The target was a bacterial DUF6916 domain-containing protein.

Target sequence: MQLMTLERFAGCLGQGFDVDLGATSVALTLSEARPLPQNGFATTMRQPFSLLFRSGSSVVLPQKIYRMTNATVGPIEIFIVPVARDRQGIVYQAIFN

Starting minibinder: DKELLKKIKKLYKIAFKISAKAAAALHEILMERFLDNEEISYKANYIFRNLLQEYQERKRRQQ

Computed backbone of the complex, before any changes:
């Protein structure tokens, strides 16, 4: 089981993540990877971090765990949540804590 | 708005007392409700994830 770290995802900034929806797929772009404040439960836990993914589609994917594929990290399952919408599309956030 | 986020956190805590599924359902409603207010949605999402982590840890210790 491979440890997913902020540094590993930071190396994927600007890259596409293909979300498997069964009959079709949707490409998301990793647009941000940043640390989050520690929640006080820090003795053995990793630094929490946030990823933002952007979709150009106007369709809002419901929050859940999606199977994704990326050229650098390979297959991965990520829980994403729609958190913003603008002219450029929908922004999804994944939090690793 | 710190007052709104405090109320959101309280609602999550109440929902978690019911079940993890209830909390997840509330979370989905709130994320949809605040989709156009990214400051609230980002912070609420992190609040939820922290409470979920605490819930999962407590359940693991009870086993």
């Amino acid at each position: 089981m491979q440890l997913m770290t902020l540094e590993r995802f930071a190396g994927c900034l600007g890259q596409g993540f293909d979300v498997d929806l069964g009959a079709t797929s949707v490409a998301l772009t990793l647009s941000e990877a940043r640390p989050l404040p520690q929640n006080g439960f820090a003795t053995t836990m990793r630094q929490p971090f946030s990823l933002l993914f952007r979709s150009g589609s106007s369709v809002v994917l419901p929050q859940k765990i999606y199977r994704m594929t990326n050229a650098t990290v390979g297959p991965i399952e990520i829980f994403i949540v729609p958190v913003a919408r603008d002219r450029q599309g929908i922004v999804y956030q994944a939090i690793f804590n | 708005d710190k007052e709104l986020l405090k109320k959101i956190k309280k609602l999550y805590k109440i929902a978690f007392k019911i079940s993890a599924k209830a909390a997840a359902a509330l979370h989905e409603i709130l994320m949809e409700r605040f989709l156009d207010n990214e400051e609230i949605s980002y912070k609420a999402n992190y609040i939820f994830r922290n409470l979920l982590q605490e819930y999962q840890e407590r359940k693991r210790r009870q086993q």

Every structure and every effect on binding described here came from computation rather than experiment.

## Step 1: N45→V

Binder residue N45, in helix 3, lay against the target's V81 and I95 and hydrogen-bonded to its Q93. The mutation N45→V was predicted to impair binding severely. No reliable placement of the binder emerged, but valine's branched shape and inability to bond with Q93 were plausible causes.

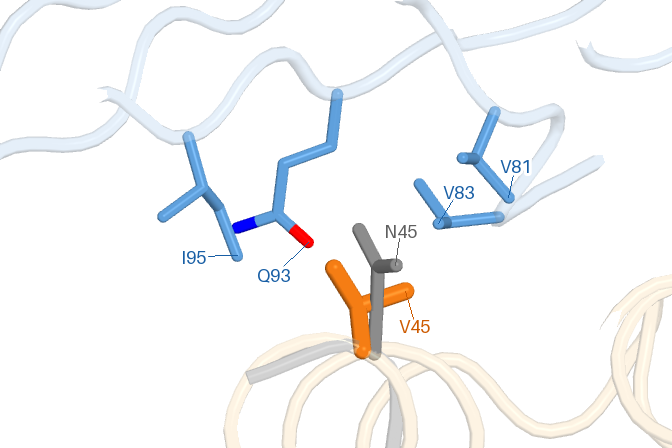
N45→V overlaid on the earlier pose near target V81, Q93 and I95, with the old side chain gray, the new one orange and target residues blue. Only one of the repeated predictions is pictured each time, with dashes for its possible hydrogen bonds; the text goes by what most predictions agree on, which may be fewer bonds.

## Step 2: A24→F

In helix 2, the binder's A24 only grazed target Q63. A24→F was predicted to improve binding and entered the working design. The ring rested on target F79 and the residue's backbone hydrogen-bonded to Q63. Aromatic packing probably helped outweigh the loss of binder H27's contacts with target Q63 and V81.

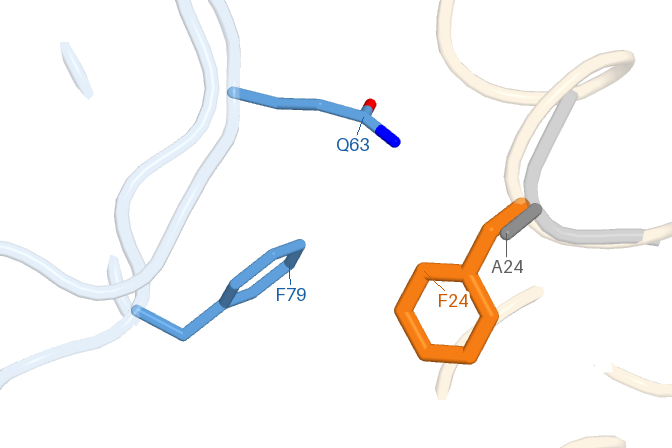
A24→F with target Q63 and F79.

## Step 3: E54→M

E54, in the binder's helix 3, made marginal contact with target F41. Predicted binding was impaired by E54→M. Methionine engaged F41 no better, and binder N50 lost its hydrogen bond to target N39, a possible indirect cost.

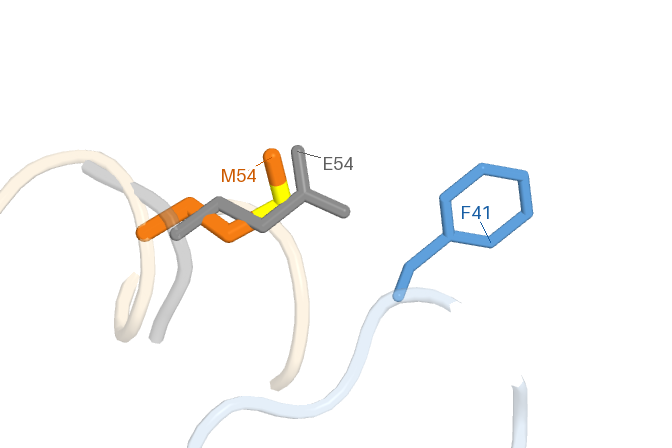
E54→M beside target F41.

## Step 4: Y46→F

The binder's Y46, in helix 3, leaned on target L36 and I95 and hydrogen-bonded to the backbone of P37. Removing its hydroxyl through Y46→F was predicted to impair binding. Only the L36 contact survived, and the bond from binder N50 to target N39 also disappeared. The hydroxyl may have held the ring in register with this target loop.

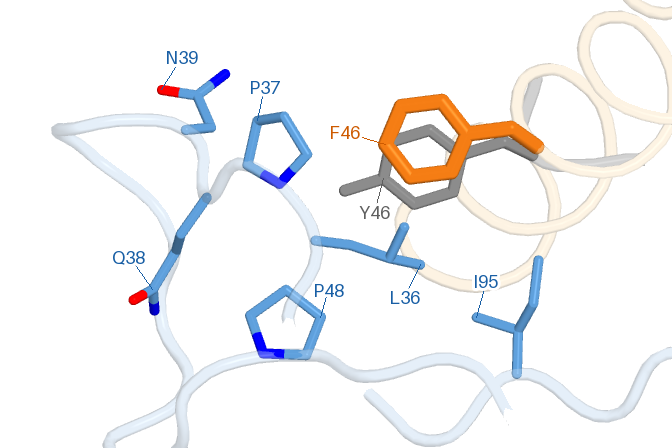
Y46→F among target L36, P37, N39 and I95.

## Step 5: R49→V

R49 of binder helix 3 packed against target I95 and hydrogen-bonded to that residue's backbone, while its own backbone bonded to target N97. R49→V impaired binding in the prediction. Valine kept only the I95 packing, and binder Q53 no longer rested on N97. A short, branched side chain probably offered too little reach.

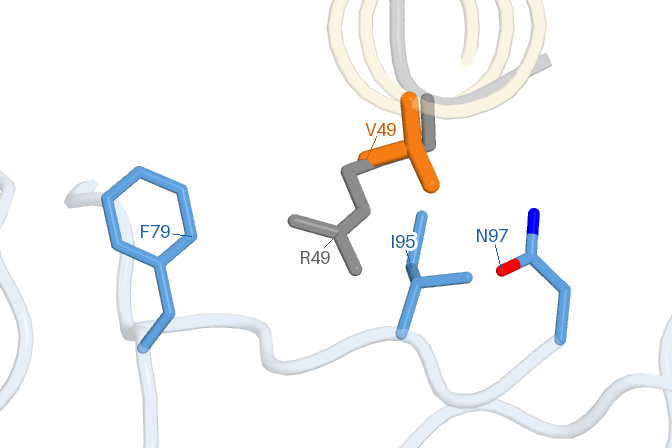
R49→V with target F79, I95 and N97.

## Step 6: N50→Y

Binder N50, also in helix 3, touched and hydrogen-bonded to N39 in a target loop. The mutation N50→Y was predicted to impair binding. Tyrosine scarcely met N39, suggesting that a large ring could not reproduce the small amide's bonding geometry.

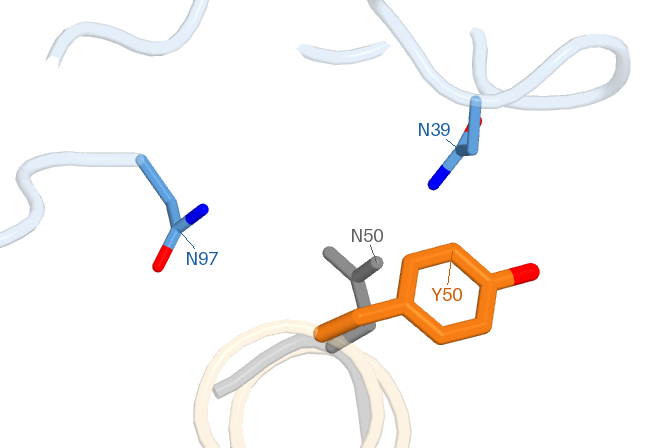
N50→Y near target N39 and N97.

## Step 7: N50→H

N50→H put a smaller polar ring in place of the same amide partner of target N39. Computed binding was impaired. Histidine settled against target F41 instead, and this packing apparently did not repay the lost hydrogen bond.

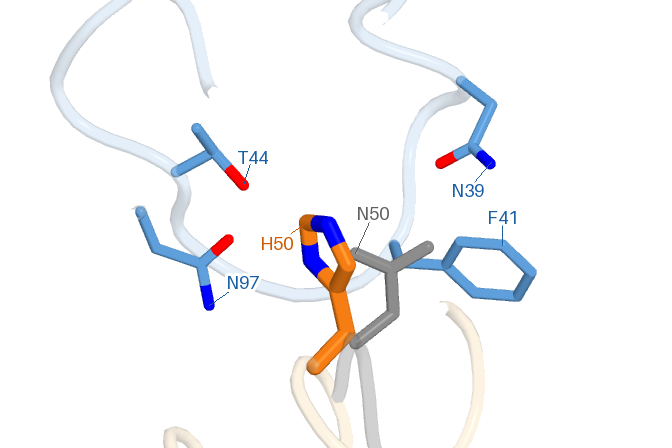
N50→H with target N39, F41, T44 and N97.

## Step 8: E28→V

In binder helix 2, E28 lay along target Q63 and hydrogen-bonded to it through the binder backbone. E28→V was predicted to impair binding greatly. The complex could not be modelled with confidence. Valine branches close to the backbone and favors helices poorly, so it may have disturbed the fit at Q63.

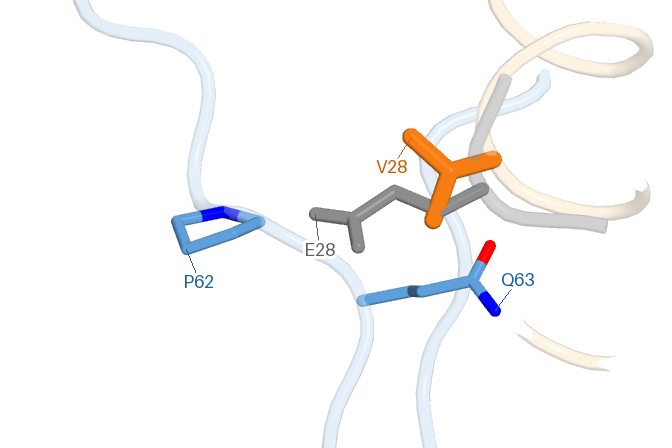
E28→V beside target P62 and Q63.

## Step 9: E28→R

E28→R reversed the charge of the same side chain lying on target Q63. A large impairment of binding was predicted. Arginine merely brushed target P62 and Q63, and the backbone hydrogen bond vanished, although binder H27 gained a bond to Q63. Either the added length or the positive charge could have been responsible.

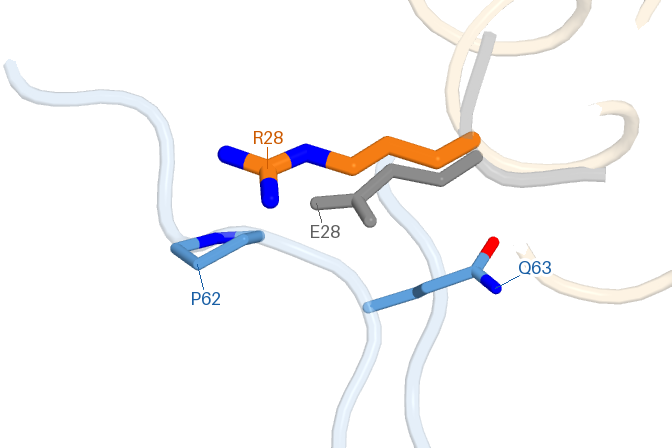
E28→R beside target P62 and Q63.

## Step 10: R49→M

R49→M replaced the binder arginine that engaged target I95 and N97 with a flexible, uncharged chain. It was predicted to improve binding and joined F24 in the working design. Methionine gave up the hydrogen bond to I95 but kept the packing there and the backbone bond to N97. It also reached target F79, while binder M31 gained contact with target V83. Taken with the valine result, this suggested that the hydrophobic patch rewarded a nonpolar side chain long enough to span it.

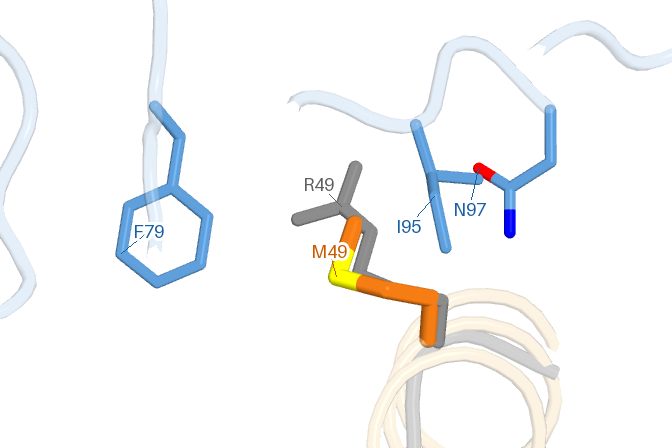
R49→M with target F79, I95 and N97.

## Step 11: E57→K

Late in helix 3, binder E57 rested against target F41. E57→K left predicted binding about the same and was not retained. Lysine only skimmed target T43, and contacts from binder M31 to target V83 and from binder E54 to F41 were lost. In possible compensation, binder L35 formed a backbone hydrogen bond with target R85, and binder N45 packed against target I95.

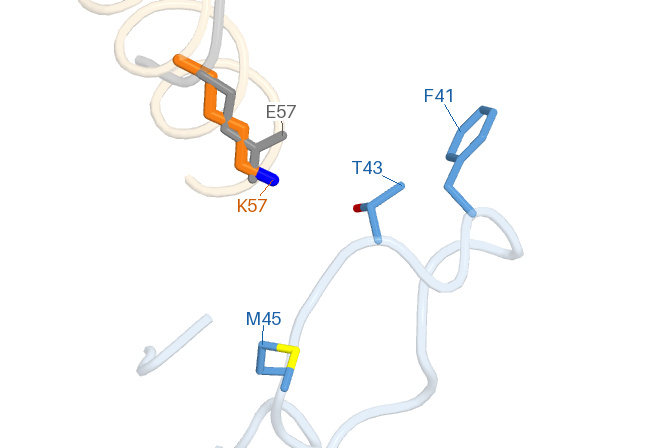
E57→K near target F41, T43 and M45.

## Step 12: D36→W

D36, in the loop between binder helices 2 and 3, formed a salt bridge with target R85. D36→W was predicted to impair binding. Tryptophan found no lasting partner, and binder M31 left target V83, though binder E38 gained contact with target A84. Loss of the charge pair was the likeliest explanation.

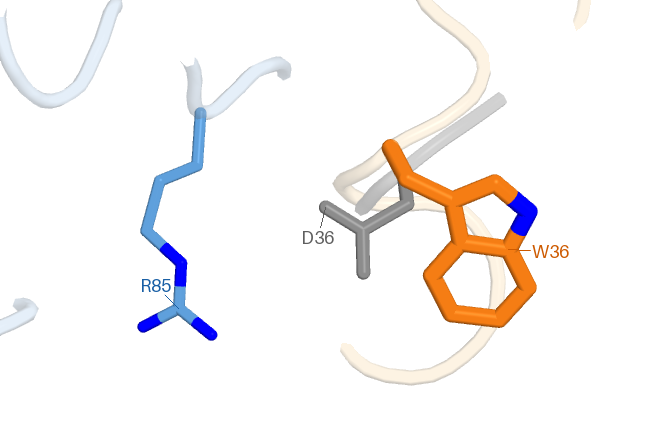
D36→W beside target R85.

## Step 13: F24→T

The working design's F24 covered target F79 and made a backbone hydrogen bond to target Q63. With F24→T, predicted binding was sharply impaired. Threonine hardly reached Q63, binder E28 lost its backbone bond there, and binder M31 lost contact with target V83. The ring therefore seemed to help seat helix 2 as a whole.

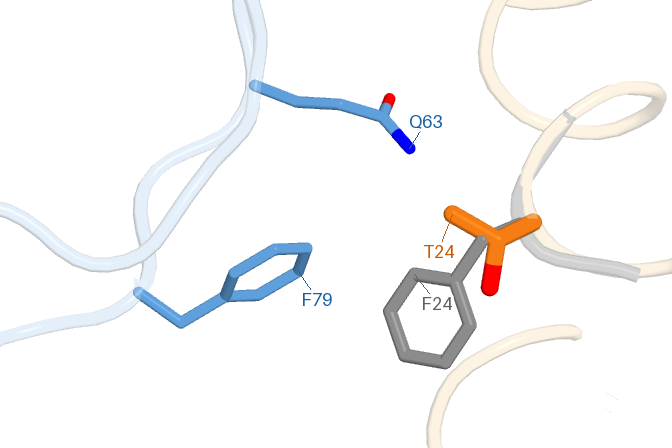
F24→T with target Q63 and F79.

## Step 14: N45→Y

Binder N45 now sat against target V81 and V83, still hydrogen-bonded to Q93. The mutation N45→Y was predicted to impair binding heavily. As with valine, no dependable bound arrangement was found. Tyrosine was probably too bulky for a site that suited a compact polar group.

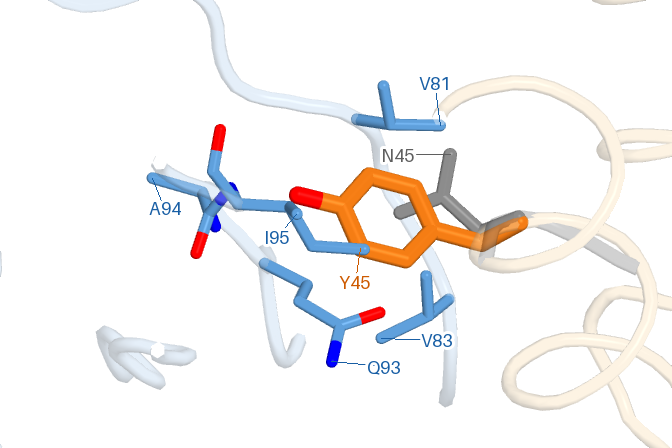
N45→Y overlaid on the earlier pose, with target V81, V83, Q93 and I95.

## Step 15: E38→D

Near the start of helix 3, binder E38 lightly touched target V83 and A84. Shortening it by E38→D made no appreciable difference to predicted binding, and the working design kept glutamate. Aspartate packed against A84 and binder L35 gained a backbone bond with target R85. The contacts did not explain why these gains brought no benefit.

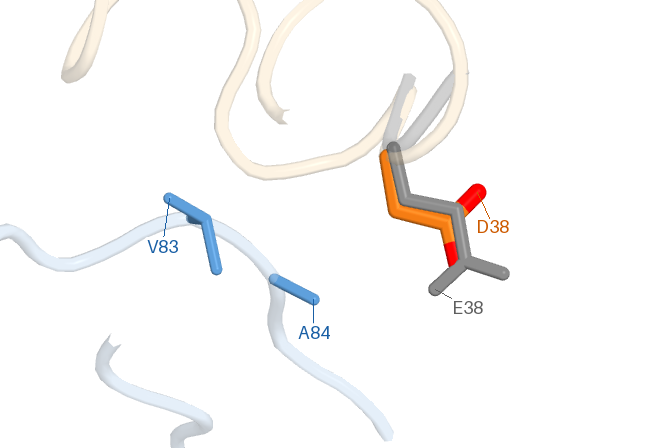
E38→D near target V83 and A84.

## Step 16: Y42→E

Y42, in binder helix 3, lay across the target's strand residues L52, V83 and Q93. Y42→E was predicted to impair binding drastically. The binder's position became uncertain, perhaps because a charged group was costly to bury against leucine and valine.

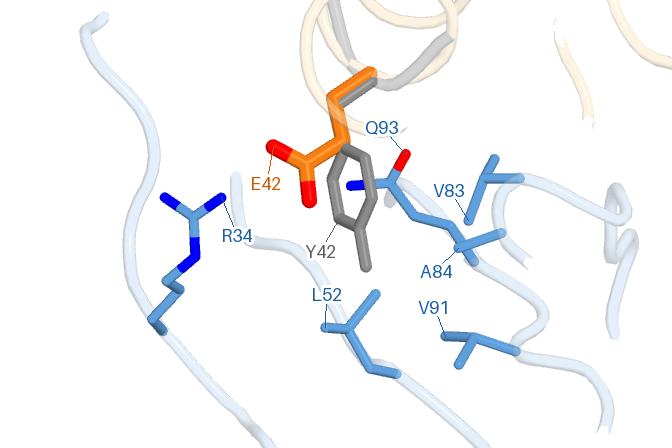
Y42→E overlaid on the earlier pose, with target R34, L52, V83 and Q93.

## Step 17: E28→L

E28→L placed a hydrophobic side chain where the binder's glutamate met target Q63. The prediction was that it impaired binding. Leucine preserved both the packing and the backbone bond, and binder H27 also touched Q63, but binder M31 lost target V83. The preserved contacts may explain why leucine cost less than valine or arginine, while glutamate perhaps better suited the polar surroundings.

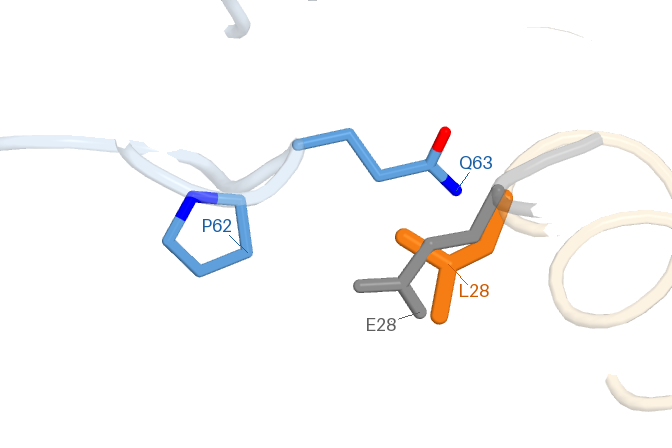
E28→L beside target P62 and Q63.

## Step 18: E54→V

In the working design, E54 now lay against target F41. Predicted binding was essentially unchanged by E54→V, which was not carried forward. Valine made only glancing contact with F41, so that packing seemed to matter little. Unlike the earlier methionine, it spared the bond from binder N50 to target N39.

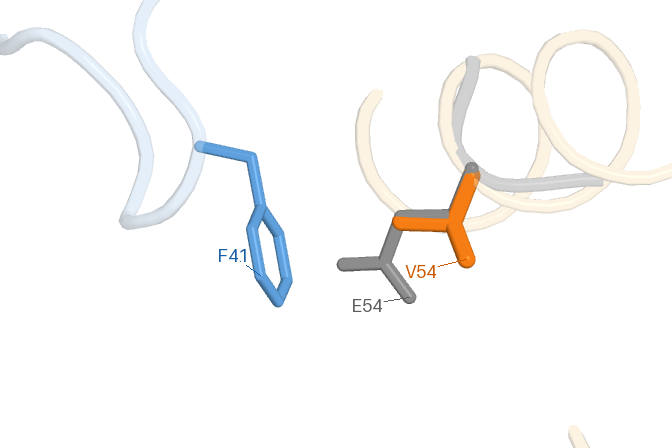
E54→V beside target F41.

## Step 19: Y42→Q

Y42→Q substituted a neutral amide for the binder ring covering target L52, V83 and Q93. It was predicted to improve binding and was kept. Glutamine maintained that packing and added hydrogen bonds to target R34 and Q93. Elsewhere, binder L35 bonded backbone to backbone with target R85, and binder E38 and N45 gained packing on target A84 and I95 respectively, while binder M31 lost V83. Glutamine is nearly the shape of glutamate, so its advantage probably lay in being uncharged and able to donate as well as accept hydrogen bonds.

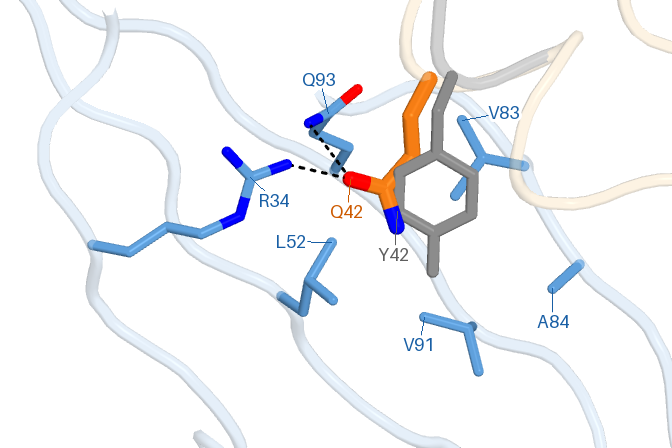
Y42→Q with target R34, L52, V83 and Q93.

## What the target favored

The best design carried A24→F, R49→M and Y42→Q, which together were predicted to improve binding greatly over the start.

Final sequence: DKELLKKIKKLYKIAFKISAKAAFALHEILMERFLDNEEISQKANYIFMNLLQEYQERKRRQQ

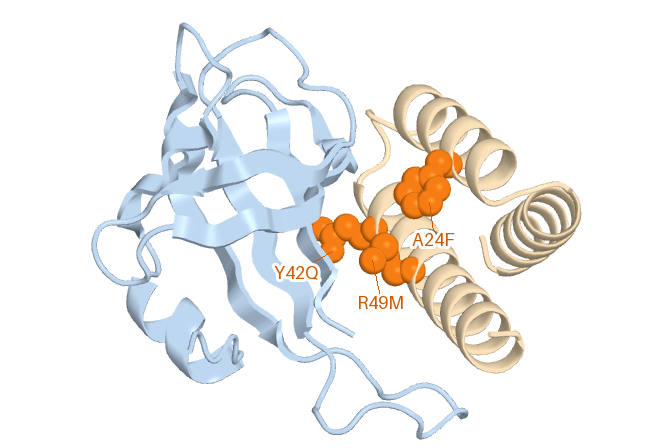
The final complex, with the target pale blue, the binder pale orange and the side chains changed from the start as orange spheres.

The predictions favored a binder that covered the target's hydrophobic strand residues with nonpolar side chains of sufficient reach. An aromatic ring at binder position 24 met target F79, and methionine at 49 spanned F79 and I95. Binder M31 and L35 covered the target stretch from V81 to R85, and binder S41 bonded to the backbone of V83, although these positions were never varied.

Around this packing, the predictions preferred closely matched polar groups on the binder: glutamine at 42 and asparagine at 45 for target Q93, tyrosine at 46 for the P37 backbone, asparagine at 50 for N39, aspartate at 36 for R85, and glutamate at 28 beside Q63.

They most strongly disfavored valine or tyrosine at binder position 45, glutamate at 42, valine or arginine at 28, and threonine at 24. Valine at 49 and the loss of polar pairings at 36, 46 or 50 were also costly. Positions 38 and 57 tolerated the mutations tried, and 54 accepted valine but not methionine, with no predicted gain at any of them.